The target was an Hpt domain-containing protein from Hyphomicrobiales.

Target sequence: MAAFNIACEAPDSGPTPRPSGDRPIDLVHLAKQTGGDKNLEAEVLTIFAKQIRKAVHELPGLSGNAQVRLAHTIAGSAKGVGAFEVARTAEAIENKPGQARLLTAFTKAVVSVDSFIIGLNR

Starting nanobody, numbered sequentially along the chain: EVQLVESGGGVVQPGGSLRLSCVASRIISRSSVMAWYRQTPGNQRDWLATIISRSDPMYADSVKGRFTVSRDNAKNTVYLQMNSLRPEDTALYYCRDLFRDYWGQGTLVTVSS

A model of the two together, with the target as the first chain:
Amino acid sequence: MAAFNIACEAPDSGPTPRPSGDRPIDLVHLAKQTGGDKNLEAEVLTIFAKQIRKAVHELPGLSGNAQVRLAHTIAGSAKGVGAFEVARTAEAIENKPGQARLLTAFTKAVVSVDSFIIGLNR
Amino acid sequence: EVQLVESGGGVVQPGGSLRLSCVASRIISRSSVMAWYRQTPGNQRDWLATIISRSDPMYADSVKGRFTVSRDNAKNTVYLQMNSLRPEDTALYYCRDLFRDYWGQGTLVTVSS
Repeated sequence: MAAFNIACEAPDSGPTPRPSGDRPIDLVHLAKQTGGDKNLEAEVLTIFAKQIRKAVHELPGLSGNAQVRLAHTIAGSAKGVGAFEVARTAEAIENKPGQARLLTAFTKAVVSVDSFIIGLNR
Repeated sequence: EVQLVESGGGVVQPGGSLRLSCVASRIISRSSVMAWYRQTPGNQRDWLATIISRSDPMYADSVKGRFTVSRDNAKNTVYLQMNSLRPEDTALYYCRDLFRDYWGQGTLVTVSS
């Protein structure tokens, strides 16, 4: 079972207020996507964590179109699980590939999400 | 199987410095993403720094300007230079191969006067 087809029906394309940035994953969003199934949530987050860690490793070595395609994939996956800062930073890379500053911002977002997921498995 | 072994921890006074080492037991790809974390009792592991190669390392805001990550690929070693240490830096420090998700067992740093 994988979260690869989680639709980008993220709850908010409008001016809905968000809580402060104290959590890198919107757990309410994730619960909606998984129907509250805790085992599915854990599996989805494990797969996502592997995916974004792989992206941190691979993105710097990719050229133009390949970097854009991977960034696009990551943005979609991140929106699906509610990791909206990862999605935003991936979209920035998608729009302006080859920018070291944007890769750095993406890596910080990934590390924040990954660290959060590690804490949830406690 | 790859093992990561941290060393260099110890007791140091506030304002002091320590250099941590993380040695891999087998060849780690030069393109590996290596990172440092720390953990205080009862809390989650906090990310500190990431280095992909010998270029542009990244740091958590809490340690930026005080800590420096570096690597020596010939020795399969990653370092964390910690300067201007504070009591709140007291923690168990871990290194991690981020891509392969390997962790060391940690080295204890105690900052106490």

All structures and changes in binding were computed, not measured.

The first candidate was R96Q in CDR3, where the arginine formed a salt bridge with target D114 but lay near the like-charged target R53. Following this swap, the complex showed severely impaired predicted binding. No reliable pose emerged, perhaps because removing the positive charge left the binder's acidic D101 unbalanced near target D114.

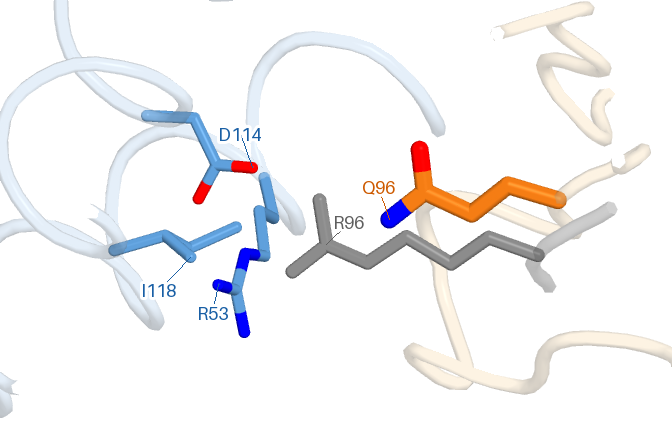
R96Q beside target R53, D114 and I118, with the old side chain gray, the new one orange and target residues blue. Each close-up shows one of several predicted models, with close polar atoms joined by dashes; the text counts only contacts that most of the models share.

Through S31K/R96S, the binder was modified at a CDR1 serine that grazed target H57 and at the arginine paired with target D114. Its predicted affinity fell steeply. The pose was again uncertain. Losing R96 may have been enough, so the lysine could not be judged.

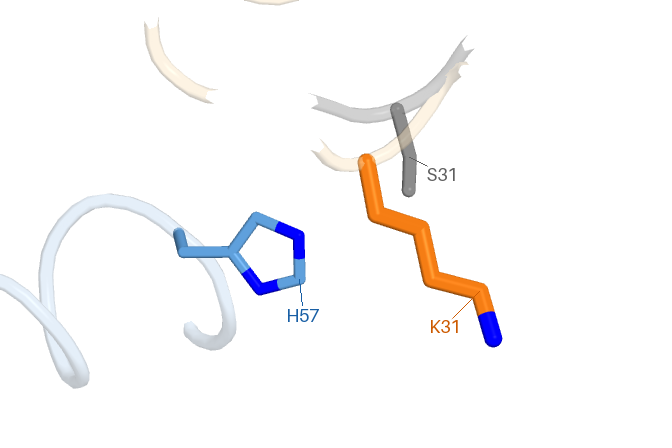
S31K near target H57, overlaid on the parent pose.

T50W replaced a CDR2 threonine that only brushed target V111. Predicted binding worsened greatly. The binder found no dependable placement, probably because the indole ring needed more room than this spot offered.

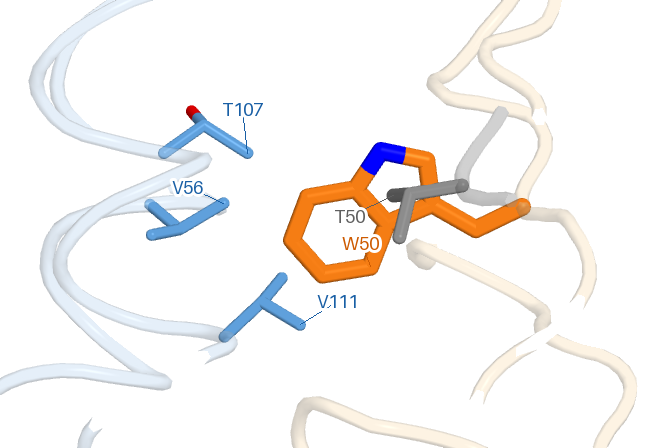
T50W with target V56, T107 and V111.

P57K changed a CDR2 proline that had no stable contact with the target. The swap seemed highly favorable to predicted binding, and this candidate became the parent sequence. K57 made no lasting contact either, but binder D56 now packed on target T104, and binder M58 traded target T107 for V111. Removing the rigid proline may have let the loop settle differently.

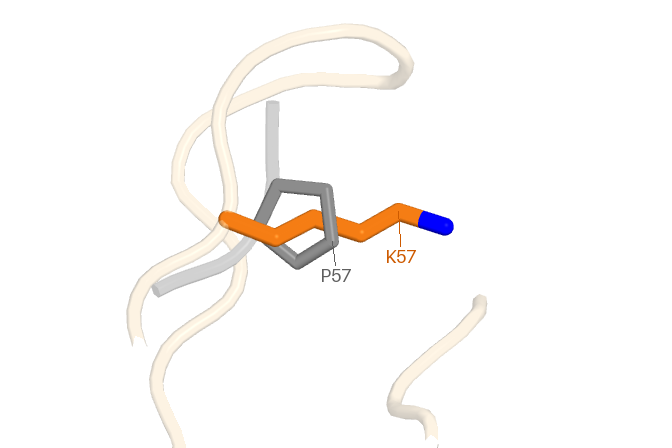
P57K, with the old binder overlaid on the new pose and no target residue near enough to draw.

L98F/F99L exchanged CDR3 neighbors: L98 packed on target R53 and made a backbone hydrogen bond to it, while F99 lay against target K54 and H57. The resulting binder was expected to bind about as tightly as the parent sequence, which was kept. F98 retained the R53 contacts and reached target V110, V111 and D114, while L99 held only H57. The changes may have offset each other, or neither mattered much.

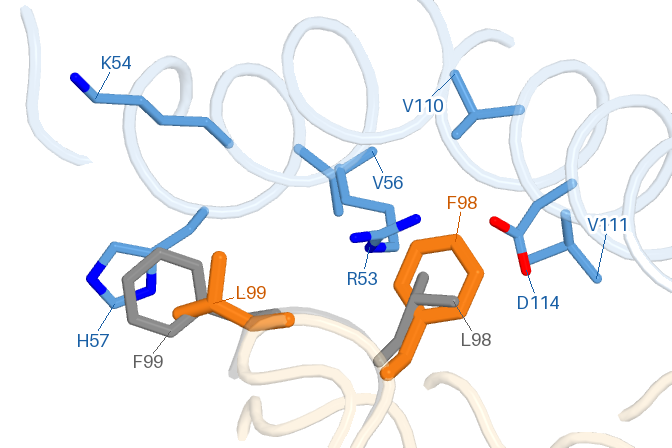
L98F/F99L among target R53, K54, V56, H57, V110, V111 and D114.

M58W/D101W put tryptophans in place of the CDR2 methionine resting on target K108 and V111 and the CDR3 aspartate salt-bridged to target R53. The pair sharply lowered predicted affinity. No credible pose remained, and either large ring could have crowded the interface.

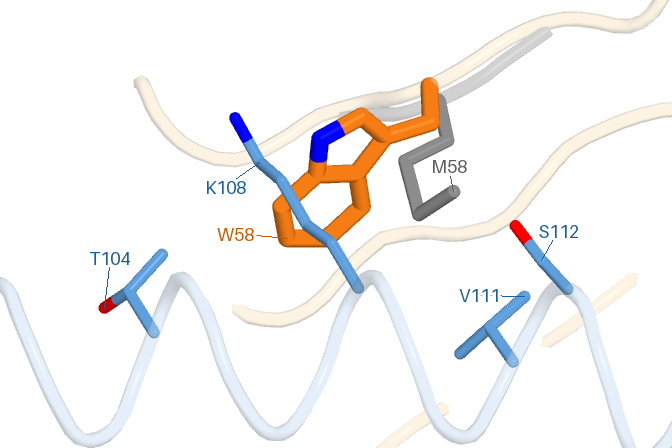
M58W on the parent pose, near target T104, K108, V111 and S112.

D101N removed the charge from the aspartate paired with target R53. Following this swap, the complex showed essentially unchanged predicted binding, and the parent sequence stayed. N101 still packed on R53 without the salt bridge, suggesting that the charge pair had offered little net benefit.

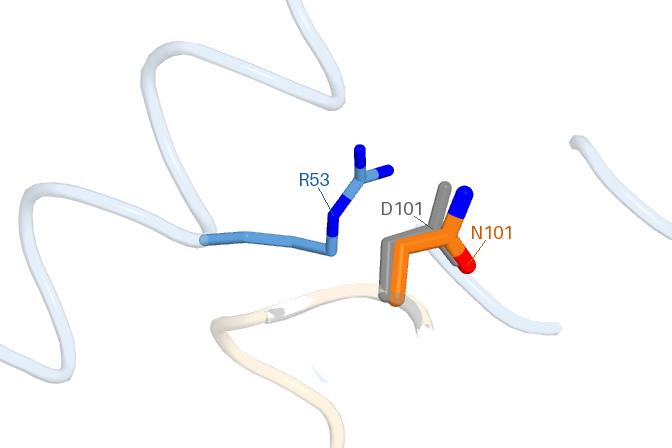
D101N beside target R53.

With I52L/M58R, the binder was altered at CDR2 residues that packed on target T107 and K108 (I52) and on K108 and V111 (M58). Its computed affinity dropped far below that of the parent sequence. No pose was trustworthy. Arginine may have been repelled by target K108, though the leucine's different branching could also have hurt.

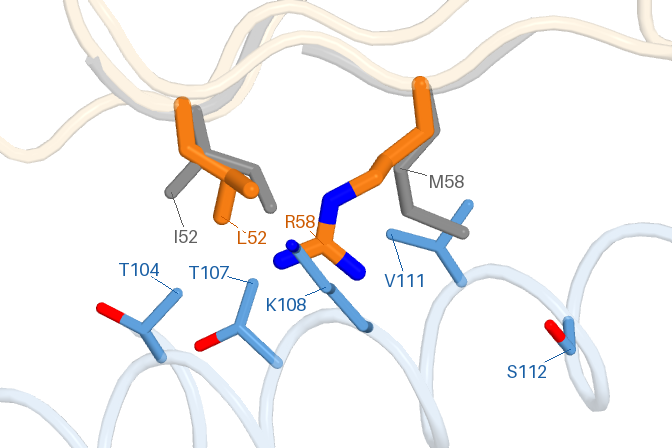
I52L/M58R on the parent pose, with target T104, T107, K108, V111 and S112.

M58Y changed only the methionine lying against target K108 and V111. Predicted binding became much worse. The model gave no firm pose, as with the tryptophan and arginine candidates, suggesting that this site suited a slim, flexible, nonpolar side chain.

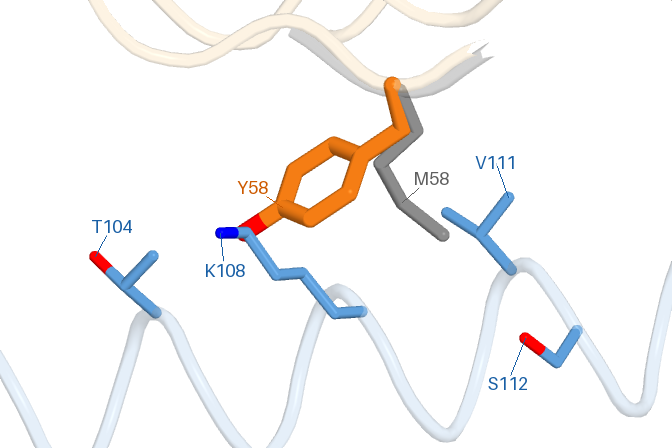
M58Y on the parent pose, near target T104, K108, V111 and S112.

V33W/I52Q replaced a CDR1 valine in light contact with target V56, T107 and V111, and the isoleucine on target T107 and K108. The pair seemed strongly unfavorable to predicted binding. The binder had no convincing placement. Added bulk at 33, lost hydrophobic packing at 52, or both could have been responsible.

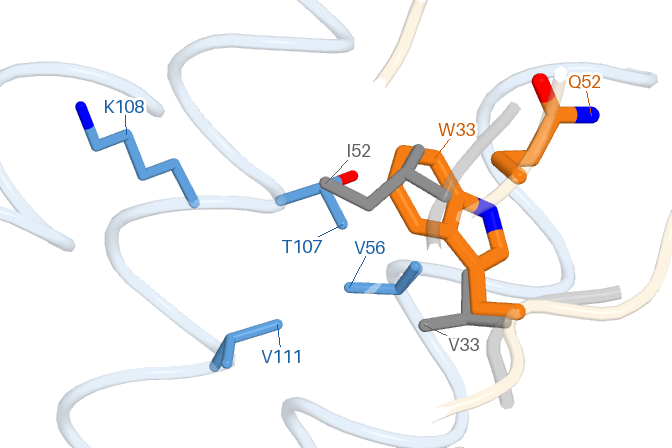
V33W/I52Q with target V56, T107, K108 and V111.

T50V/I52V placed valines where T50 packed on target V111 and I52 on target T107 and K108. This binder was expected to bind less tightly than the parent sequence. V50 kept V111, but V52 only skimmed T107 and the pose shifted. Binder D56 lost target T104, and binder M58 left V111 and gained T107. Shortening residue 52 was a plausible cause, although it was not tested alone.

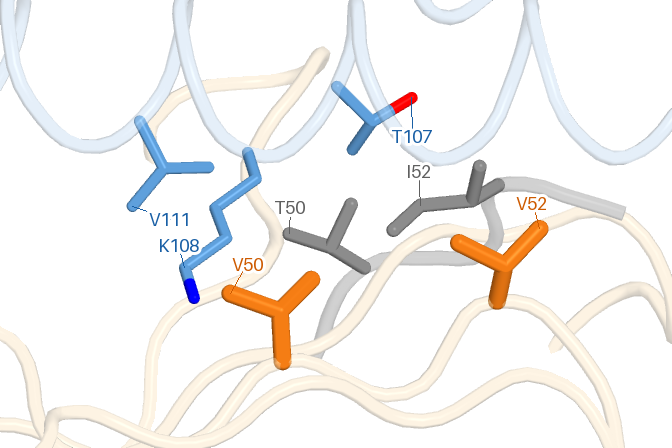
T50V/I52V against target T107, K108 and V111.

R96Q/D101S removed the CDR3 salt bridges to target D114 and R53, respectively. It raised predicted affinity, and the candidate became the parent sequence. Q96 lightly touched target D114 and I118, and S101 hydrogen-bonded to R53. Binder Y37 gained packing on target S115, and binder L98 gained target V56 while losing its backbone bond to R53. R96Q alone had fared badly, so neutralizing both charges together may have mattered, though K57 was now present too.

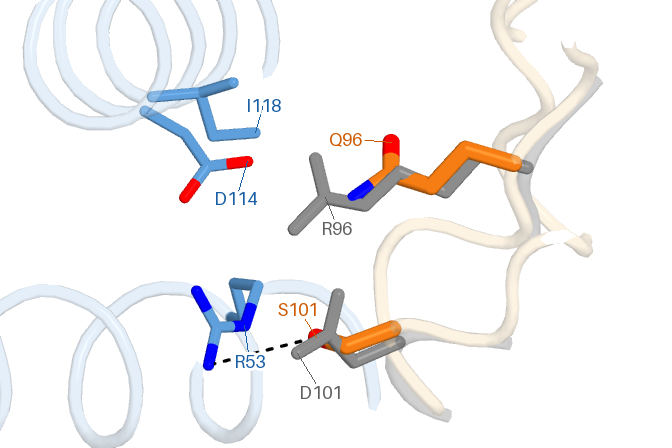
R96Q/D101S with target R53, D114 and I118.

F99H put a smaller, polar ring in place of the phenylalanine on target K54 and H57. Following the swap, the complex showed about the same predicted binding, and the parent sequence was retained. H99 packed only on H57, so the K54 contact appeared dispensable.

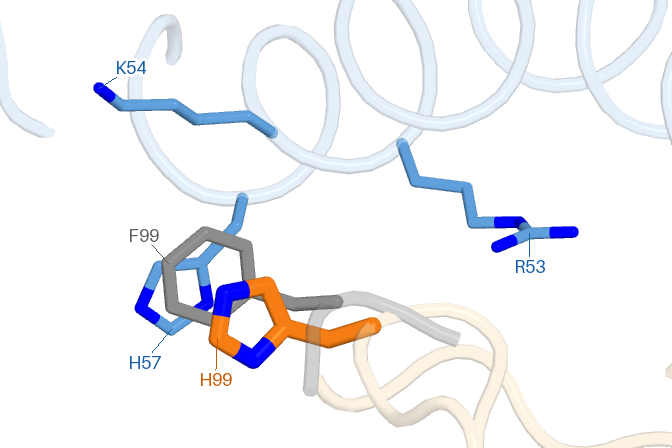
F99H near target R53, K54 and H57.

Through F99A, the binder lost that ring against target K54 and H57 altogether. Its predicted affinity held steady, and the swap was not carried forward. A99 still met H57, and binder D56 gained packing on target K108. The ring apparently contributed little overall.

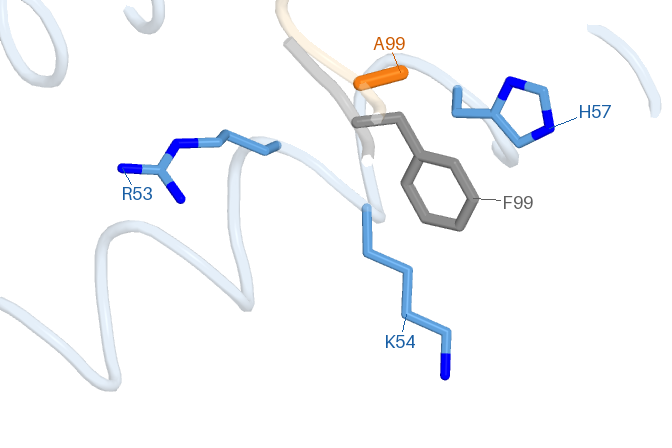
F99A beside target R53, K54 and H57.

L98A/S101R trimmed the leucine packed on target R53, V56 and D114 and replaced the serine hydrogen-bonded to R53. Predicted binding worsened. A98 kept only faint contact with R53 and D114. R101 formed a salt bridge with D114 and packed on target I118 and R53, bringing like charges together, while binder W47 lost target V111. Reduced packing and repulsion may both have outweighed the new bridge.

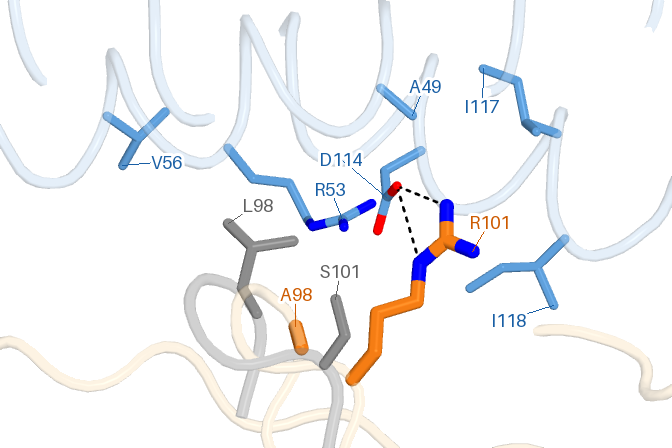
L98A/S101R among target A49, R53, V56, D114, I117 and I118.

F99G removed the whole side chain that lay on target K54 and H57. It seemed favorable to predicted binding and was adopted into the parent sequence. G99 only grazed target R53, K54 and H57, but binder V33 now packed on target V56 and T107, and binder Q96 hydrogen-bonded to target D114. Binder Q44 lost target R122, and binder L98 lost D114. Since alanine had not helped, glycine's backbone freedom may have let CDR3 seat better.

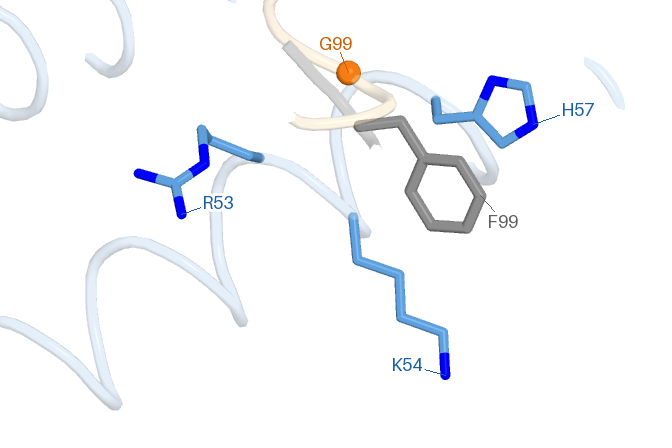
F99G with target R53, K54 and H57.

I52L/L98R changed the isoleucine on target T107 and K108 and the leucine now on target R53, V56 and V111. The binder was then expected to bind far less tightly. No reliable pose was found. Arginine would have brought charge onto a largely nonpolar patch beside R53, but I52L had also appeared in an earlier unplaced candidate and could have contributed.

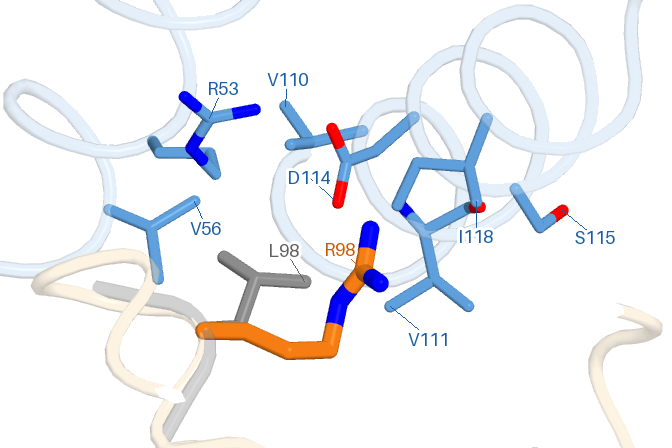
L98R on the parent pose, among target R53, V56, V110, V111, D114, S115 and I118.

L98V/G99A shortened the leucine on target R53, V56 and V111 and added a methyl group to the glycine that brushed target R53, K54 and H57. The pair lowered predicted affinity. V98 packed only on R53, and A99 on H57. Binder Q96 and S101 lost their hydrogen bonds, and binder R100 came off target H57. Shorter reach, a stiffer loop, or both may have unsettled CDR3.

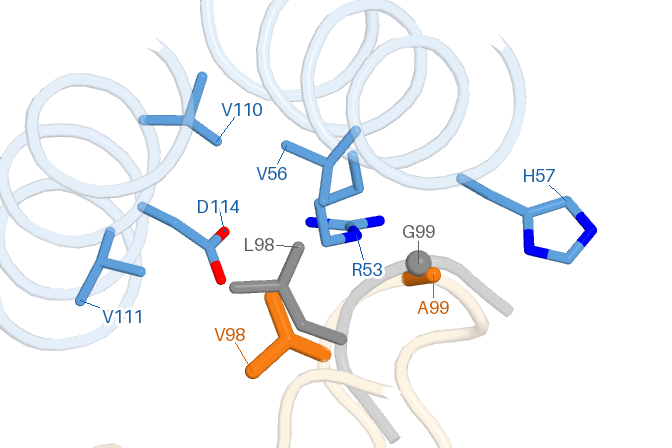
L98V/G99A with target R53, V56, H57, V110, V111 and D114.

The best design carried P57K/R96Q/F99G/D101S, and its predicted binding was far better than that of the starting nanobody, with a confidently modelled interface.

Final sequence: EVQLVESGGGVVQPGGSLRLSCVASRIISRSSVMAWYRQTPGNQRDWLATIISRSDKMYADSVKGRFTVSRDNAKNTVYLQMNSLRPEDTALYYCQDLGRSYWGQGTLVTVSS

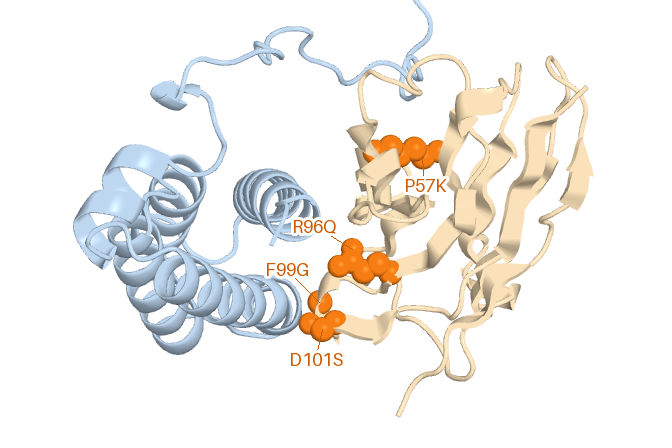
The final complex, with the target pale blue, the binder pale orange and the changed side chains as orange spheres.

The predictions favored close, mostly nonpolar packing on the target's helical surface around V56, T107, K108 and V111. Binder V33, T50, I52, M58 and L98 supplied it, with D56 salt-bridged to target K108 and the framework aromatics Y37, W47 and W103 covering target V111, S115 and I118. Against target D114 and R53, the models preferred neutral hydrogen-bonding residues, binder Q96 and S101, introduced together. Loop shape also seemed to matter, with lysine preferred to proline at binder position 57 and glycine best at 99.

The predictions argued against large rings at binder positions 50 and 58, and against removing R96 from the starting design while keeping D101. Less certainly, because the swaps came in pairs, they disfavored tryptophan at 33, replacing I52, shortening L98, and arginine at 58, 98 or 101, near the target's own positive charges.